Q: An arginine on one helix of the target, a LuxR family transcriptional regulator from Actinomycetes, faces two acidic side chains of a nanobody.

The target is: MTTPPTAPLLSRQDLTLLSLIAGGLQLDVVARRLGVSERTLRRRVRRVCDRIGVIAPIEAVVWAVRRGLI

The starting nanobody is: QVQLVETGGGLVQAGGSLRLSCAASGRTFSTYNMAWFRQAPGTEREFVALILSSGSTYYADSVKGRFVISRDNDKNMAYLQMNSLKSEDTAIYYCGAVRYLVRDYYYDPETYAYWGQGTQVTVSS

A model of the two together, with the target as the first chain:
């Protein structure tokens, strides 16, 4: 059984990640703020991009800004 | 790279007023969204007020009508004017900053990029 489509595509943590990246923080700094390894953070970024159908992290930031999420 | 320093805390009697200041270092202050949070002993850091880079303001229900957040972009300052203080307002007050606000989660301290060290406000009855 699949989850209903009304669930948000990106979580609070995903949006926080994009917000911090958009503000110019380096990935190692973002990883530290979120309590994860940089490798884990890069995996989350890729998953975010895949989920919304983009390739590069900057495209995910633009996607979120255009929708007023960040 | 923004450093934030809060000042203006102290001891004040219930019904009194106090003005907190948050000095920000660095260029581009005008592009940041600025918030005040507070934390009483044994509690989580809770949202108090937010002023957007645009100047729009938002308040927690518990302080609405009593507190006023403002900013001065020329001086790199954010302020919290606290009026009609109550004992429940006793806490360490922190200013926070973020360039790109997570709109639906602005109450959540994890969504802010920079924090000051805090200033104690104590309201006696």
């Amino acid at each position: 059984m699949t989850t209903p489509p009304t669930a948000p595509l990106l979580s609070r943590q995903d949006l926080t990640l994009l917000s911090l990246i958009a503000g110019g923080l380096q990935l190692d700094v973002v990883a530290r703020r979120l309590g994860v390894s940089e490798r884990t953070l890069r995996r989350r970024v890729r998953r975010v991009c895949d989920r919304i159908g983009v390739i590069a992290p900057i495209e995910a930031v633009v996607w979120a800004v255009r929708r007023g999420l960040i | 790279q923004v450093q934030l320093v809060e000042t203006g805390g102290g001891l004040v009697q219930a019904g009194g007023s106090l003005r907190l200041s948050c000095a920000a270092s660095g260029r581009t202050f005008s592009t940041y969204n600025m918030a005040w949070f507070r934390q009483a002993p044994g509690t989580e850091r809770e949202f108090v007020a937010l002023i957007l880079s645009s100047g729009s303001t938002y308040y927690a229900d518990s302080v609405k009508g009593r507190f006023v957040i403002s900013r001065d972009n020329d001086k790199n300052m954010a302020y919290l004017q606290m009026n009609s203080l109550k004992s429940e307002d006793t806490a360490i007050y922190y200013c926070g900053a973020v360039r790109y606000l997570v709109r639906d989660y602005y109450y959540d301290p994890e969504t802010y990029a920079y924090w000051g060290q805090g200033t104690q406000v104590t309201v006696s009855s």

How do they meet?

A: Every structure and outcome here is predicted, and none is measured. Numbering is sequential along each chain, and all swaps are in the binder. Its CDR3 loop forms the interface: Asp108 and Glu110 make salt bridges to that arginine, target Arg12, while Tyr100 lies against target Ser19, Ala22, Gly23 and Ile70.

Q: What do the CDR3 swaps Leu101Val and Tyr114Arg do?

A: They are predicted to diminish binding. Position 101 still grazes target Leu69 and Ile70, while 114 loses a faint contact with target Arg33, perhaps through charge repulsion. The start remains the working design.

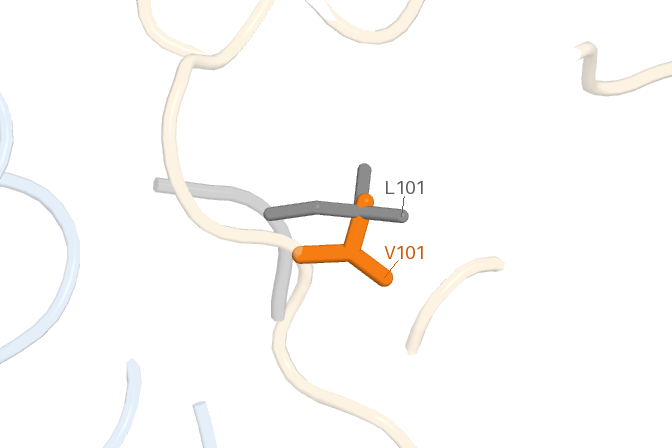
Leu101Val, with the old side chain gray and the new orange; target residues, blue in close-ups, are too distant to appear. The close-ups each come from a single predicted structure, whose polar contacts are dashed; only those that persist from model to model count as bonds in the text.

Q: And Tyr107Asp, Pro109Glu and Thr111Val?

A: Predicted binding is about unchanged, and they are not kept. Position 107 stays clear, Glu109 just reaches target Arg33, and 111 still skims target Thr16 and Ser19. Binder Tyr100 stops packing against Ser19.

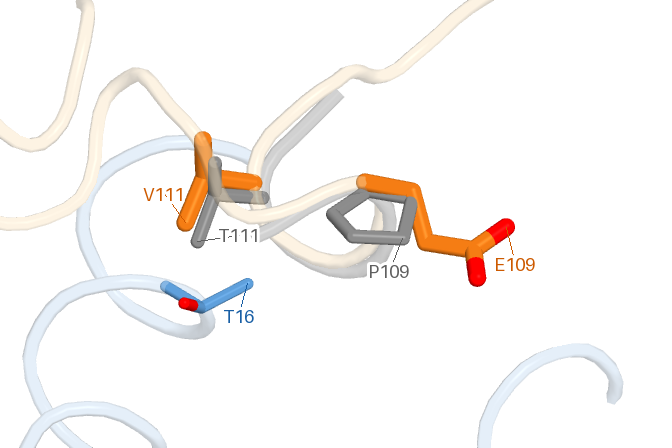
Thr111Val and Pro109Glu with target Thr16.

Q: What about Asp108Thr with Tyr112Arg?

A: This trial is predicted to diminish binding sharply, leaving no reliable placement. Threonine cannot keep the salt bridge to target Arg12, and position 112 turns positive beside target Arg33; either could hurt.

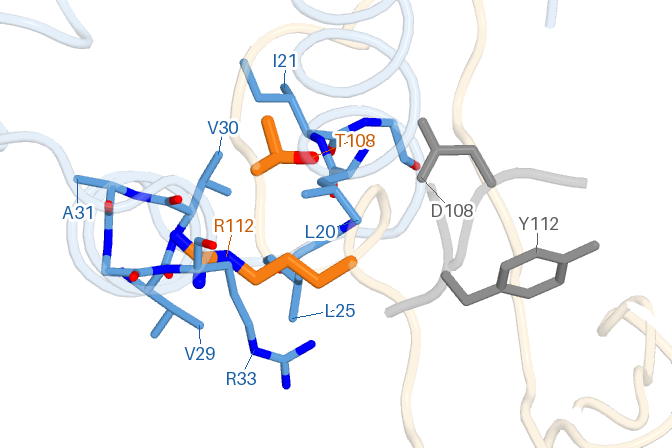
Asp108Thr and Tyr112Arg on the earlier pose, with target Leu20, Leu25 and Arg33.

Q: How do Ser54Asp, Tyr100Phe and Glu110Ser fare?

A: Together they are predicted to boost binding, and they enter the working design. Phe100 keeps the backbone hydrogen bond to target Ser19 and trades target Ile70 for Val65; a ring without a hydroxyl may suit this nonpolar patch. Ser110 gives up a salt bridge to target Arg12, and position 54, in CDR2, makes no lasting contact.

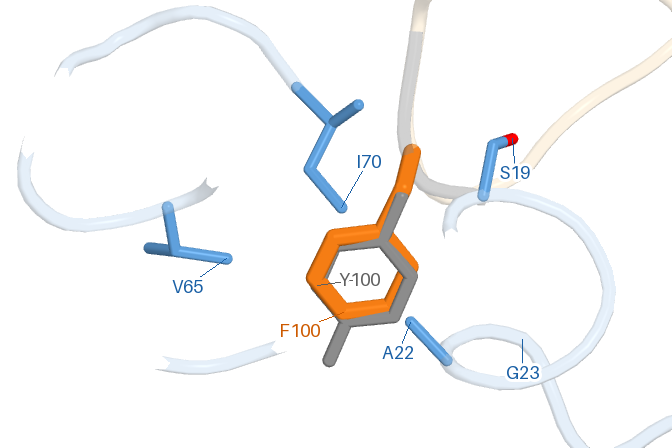
Tyr100Phe with target Ser19, Ala22, Gly23, Val65 and Ile70.

Q: And Asn33Thr with Asp108Tyr?

A: The pair is predicted to diminish binding greatly, with no dependable pose. Binder Asn33, in CDR1, is off the interface, so suspicion falls on removing the charge facing target Arg12.

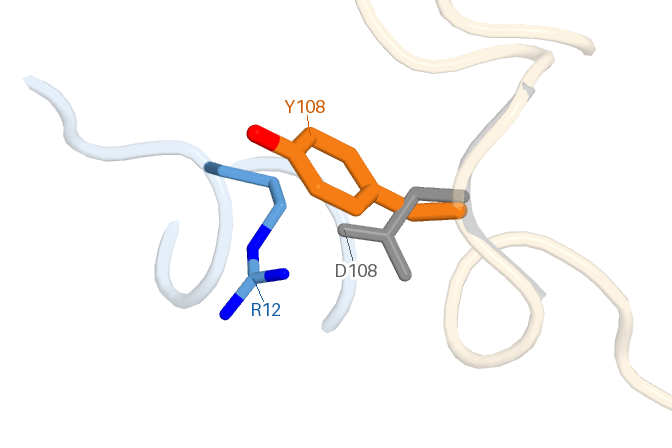
Asp108Tyr on the earlier pose, with target Arg12.

Q: What comes of Leu101Phe and Tyr105Ser?

A: They are predicted to diminish binding severely, and docking becomes uncertain. Serine removes the ring resting on target Arg12, while phenylalanine may crowd target Leu69 and Ile70.

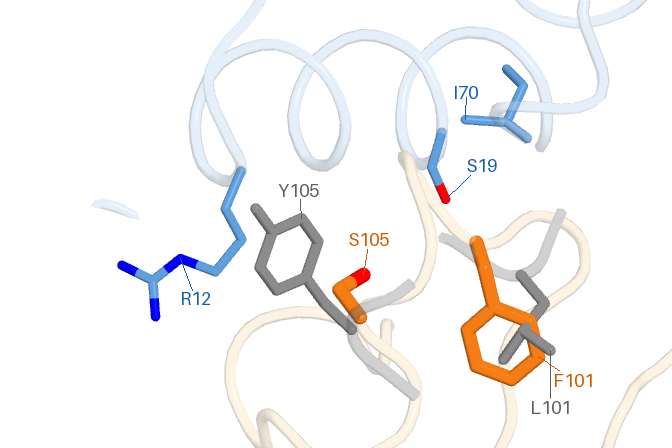
Leu101Phe and Tyr105Ser on the earlier pose, with target Arg12, Ser19 and Ile70.

Q: How about Asp108Trp and Tyr114Lys?

A: These are predicted to diminish binding steeply. No clear pose emerges, plausibly because both the acid at target Arg12 and the ring against target Leu25 are gone.

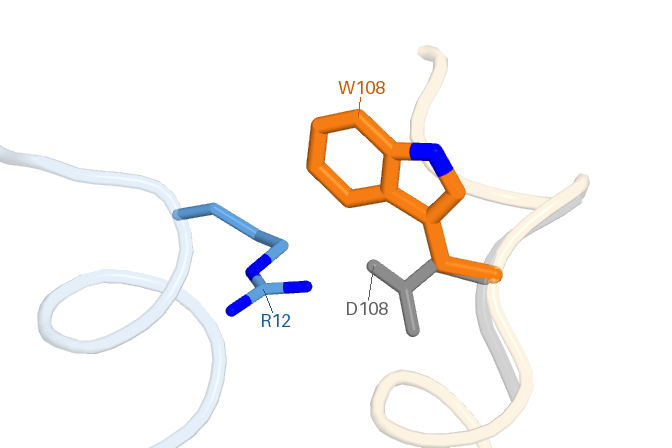
Asp108Trp on the earlier pose, with target Arg12.

Q: And Asp108Glu with Ala113Tyr?

A: The combination is predicted to diminish binding greatly. Glu108 preserves the salt bridge to target Arg12. Tyr113 presses against target Leu20, Leu25 and Arg33 but loses alanine's backbone hydrogen bond to Arg33, suggesting that bulk here displaces the loop.

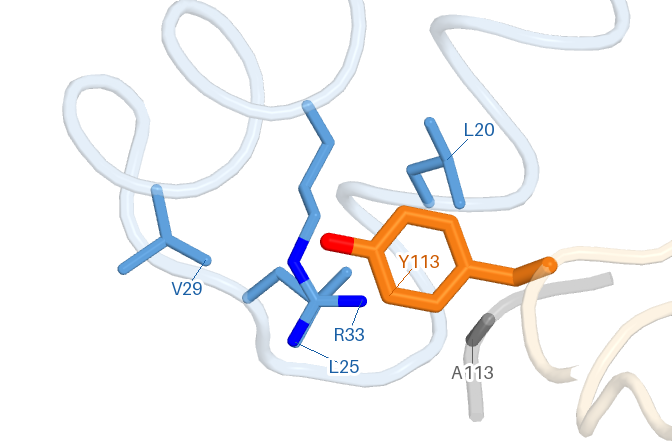
Ala113Tyr with target Leu20, Leu25, Val29 and Arg33.

Q: What do Tyr105Thr and Ala113Trp do?

A: They are predicted to diminish binding sharply, with no settled arrangement. Tryptophan may not fit where alanine bonds to target Arg33, and threonine offers target Arg12 less surface than tyrosine.

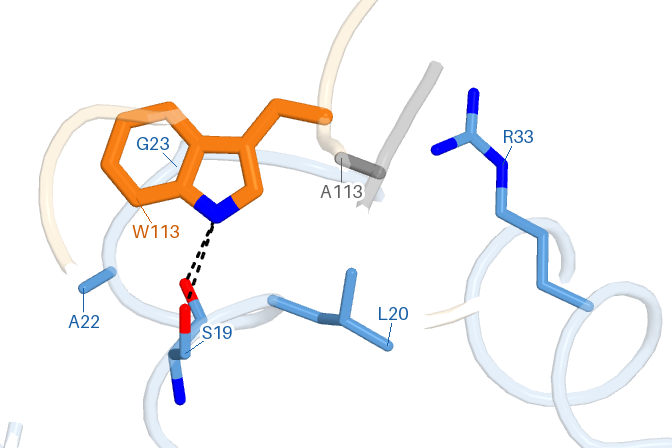
Ala113Trp with target Ser19, Leu20 and Arg33.

Q: And Val98Thr, Phe100Arg and Tyr112Val?

A: This trio is predicted to diminish binding heavily, leaving the pose unresolved. Arginine brings charge to the nonpolar patch at target Ala22 and Val65, and Val112 may disturb a backbone bond to target Arg33. The original Val98 only brushes target Ser19.

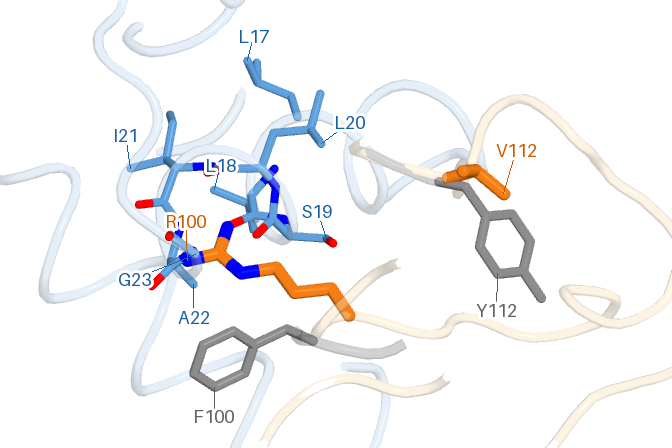
Phe100Arg and Tyr112Val on the earlier pose, with target Leu17 through Gly23.

Q: What about Arg99Lys and Arg103Glu?

A: They are predicted to diminish binding greatly, with no trustworthy placement. In the working design, Arg99 touches target Gly23, and Arg103 pairs backbones with target Leu69. Glutamate could make that bond too, so lost packing or reversed charge may matter.

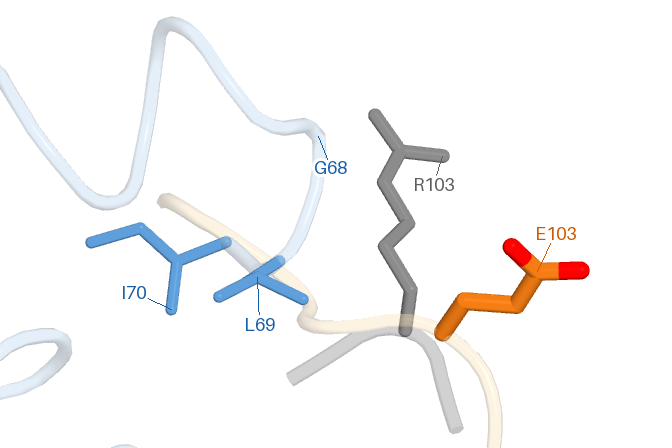
Arg103Glu on the earlier pose, with target Gly68, Leu69 and Ile70.

Q: And Arg99Asn with Tyr105Trp?

A: This trial is predicted to diminish binding severely, and the pose is uncertain. Asparagine may fall short of target Gly23, while tryptophan may be too large beside target Arg12.

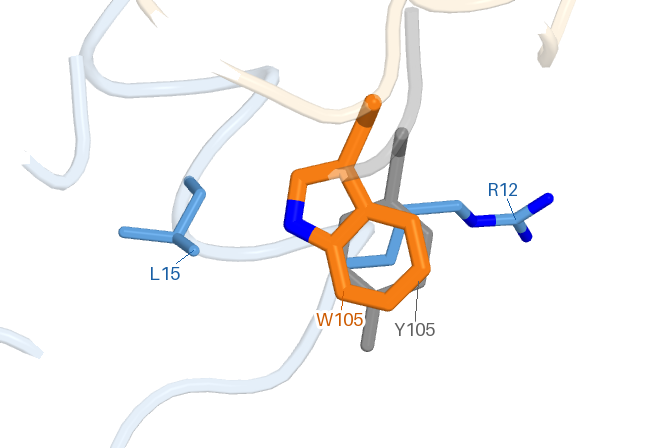
Tyr105Trp on the earlier pose, with target Arg12 and Leu15.

Q: How do Thr31Lys and Val98Asn fare?

A: They are predicted to boost binding, and both are carried forward. Where valine only brushes target Ser19, the Asn98 amide hydrogen-bonds to its backbone. That is the likelier cause, since binder position 31, in CDR1, stays off the target. Binder Thr111 also gains a bond to Ser19, and Val102 reaches target Thr16. Binder Phe100 gains target Ile70 but lets go of Ser19 and Gly23.

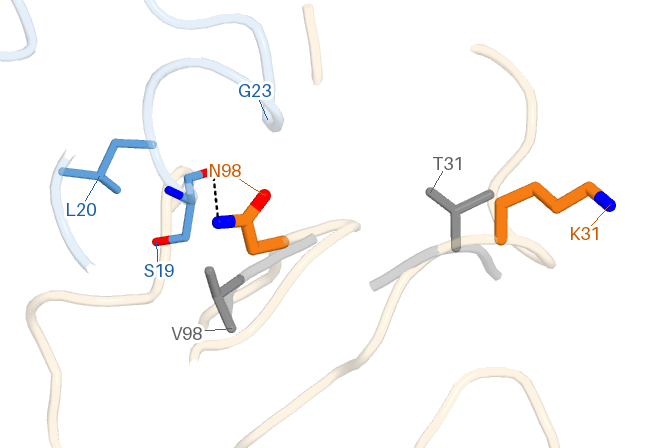
Val98Asn and Thr31Lys with target Ser19, Leu20 and Gly23.

Q: What about the reversions Asn98Val, Phe100Tyr and Ser110Glu?

A: Reverting is predicted to diminish binding. Tyr100 regains its backbone bond to target Ser19, and binder Asp108 recovers a lapsed salt bridge to target Arg12. Positions 98 and 111 lose their bonds to Ser19, however, which may outweigh those gains.

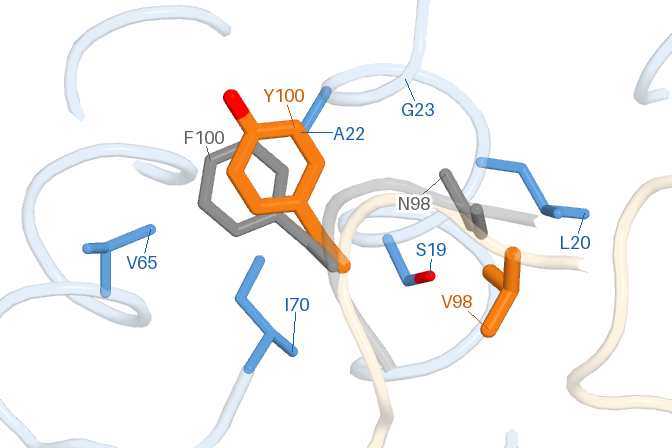
Phe100Tyr and Asn98Val with target Ser19, Ala22, Val65 and Ile70.

Q: And Val102Thr with Tyr114Glu?

A: The pair is predicted to diminish binding steeply, with no reliable pose. Threonine adds polarity where valine meets target Leu15 and Thr16. Glutamate probably cannot replace a tyrosine that covers target Leu25 and hydrogen-bonds to the target's Gly23 backbone.

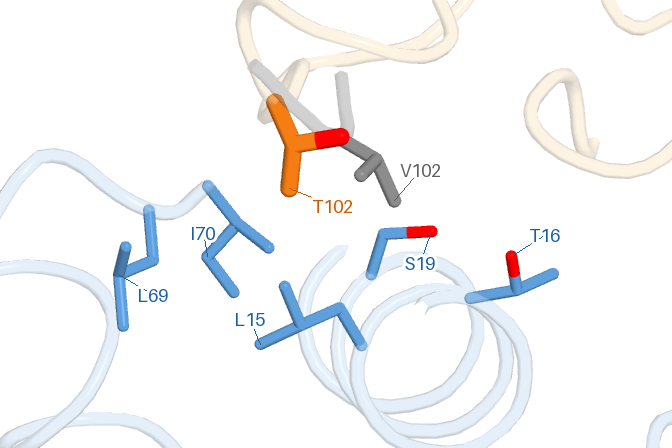
Val102Thr on the earlier pose, with target Leu15 and Thr16.

Q: What do Tyr105His and Tyr114Asn do?

A: They are predicted to diminish binding greatly, and docking is unclear. The smaller side chains may give up too much contact, with target Arg12 at 105 and with target Gly23 and Leu25 at 114.

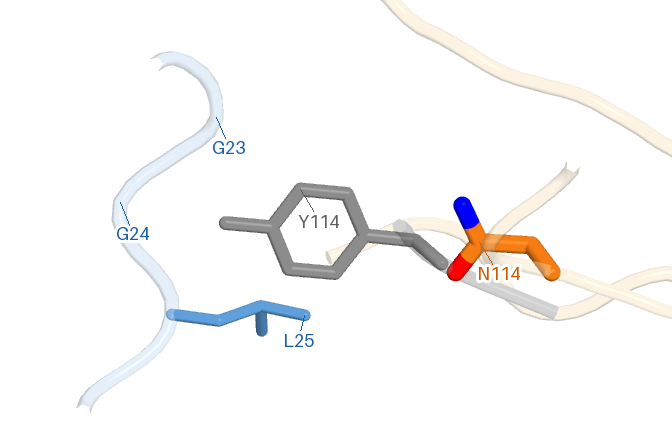
Tyr114Asn with target Gly23, Gly24 and Leu25.

Q: How about Ser110Tyr and Ala113Pro?

A: These are predicted to diminish binding sharply. Tyr110 turns light contacts into packing against target Thr16 and Leu34, plus a backbone bond to target Arg33. But Pro113, lacking an amide hydrogen, loses alanine's bond to Arg33, and binder Asn98 releases target Ser19, suggesting a shifted loop.

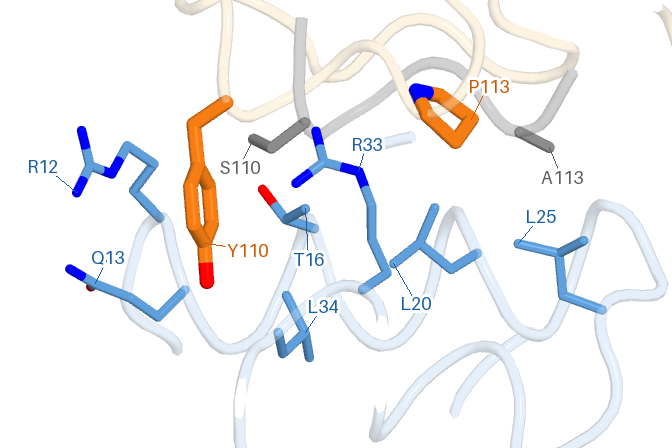
Ala113Pro and Ser110Tyr with target Thr16, Leu20, Arg33 and Leu34.

Q: And Tyr32Leu with Arg99Phe?

A: This pair is predicted to boost binding and joins the working design. Arg99 by now has no stable contact, whereas Phe99 lies against target Gly23. Glycine leaves the backbone exposed, which may suit a flat ring. Binder position 32, in CDR1, stays clear either way.

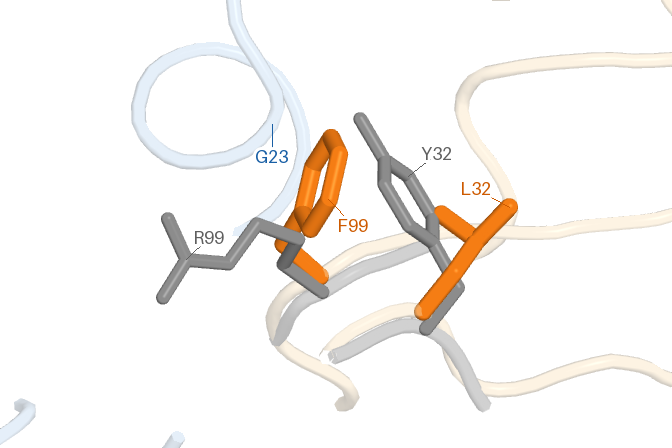
Arg99Phe and Tyr32Leu with target Gly23.

Q: What comes of Tyr105Ala and Tyr107Gln?

A: They are predicted to diminish binding. Ala105 still touches target Arg12, though presumably less broadly than a ring, and position 107 remains off the interface.

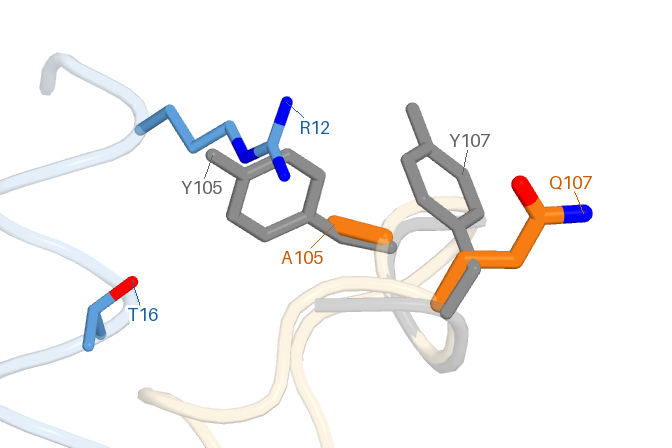
Tyr105Ala and Tyr107Gln with target Arg12 and Thr16.

Q: Which design comes out best?

A: The one carrying Thr31Lys, Tyr32Leu, Ser54Asp, Val98Asn, Arg99Phe, Tyr100Phe and Glu110Ser. It has a confidently modelled interface and is predicted to bind far better than the start.

Its sequence is: QVQLVETGGGLVQAGGSLRLSCAASGRTFSKLNMAWFRQAPGTEREFVALILSDGSTYYADSVKGRFVISRDNDKNMAYLQMNSLKSEDTAIYYCGANFFLVRDYYYDPSTYAYWGQGTQVTVSS

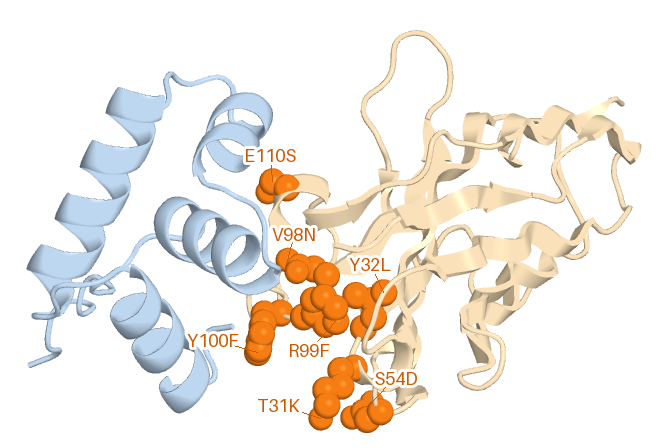
The final complex, with the target pale blue, the binder pale orange and changed side chains as orange spheres.

Q: What does this target want from a binder?

A: The predictions favor a CDR3 that surrounds target Ser19 with small hydrogen-bonding side chains, Asn98 and Thr111, and flanks them with nonpolar ones: Phe99 on target Gly23, Phe100 on target Ala22, Val65 and Ile70, and Val102 on target Leu15 and Thr16. They also favor tyrosines at 105, against target Arg12, and at 114, against target Gly23 and Leu25. Backbone bonds run from binder Arg103 to target Leu69, and from binder Tyr112 and Ala113 to target Arg33.

They disfavor bulk or proline at 113, charge at 100 or 114, and replacing Asp108, although its salt bridge is absent from the final interface. Because every trial combines swaps, each preference at a single position remains an inference.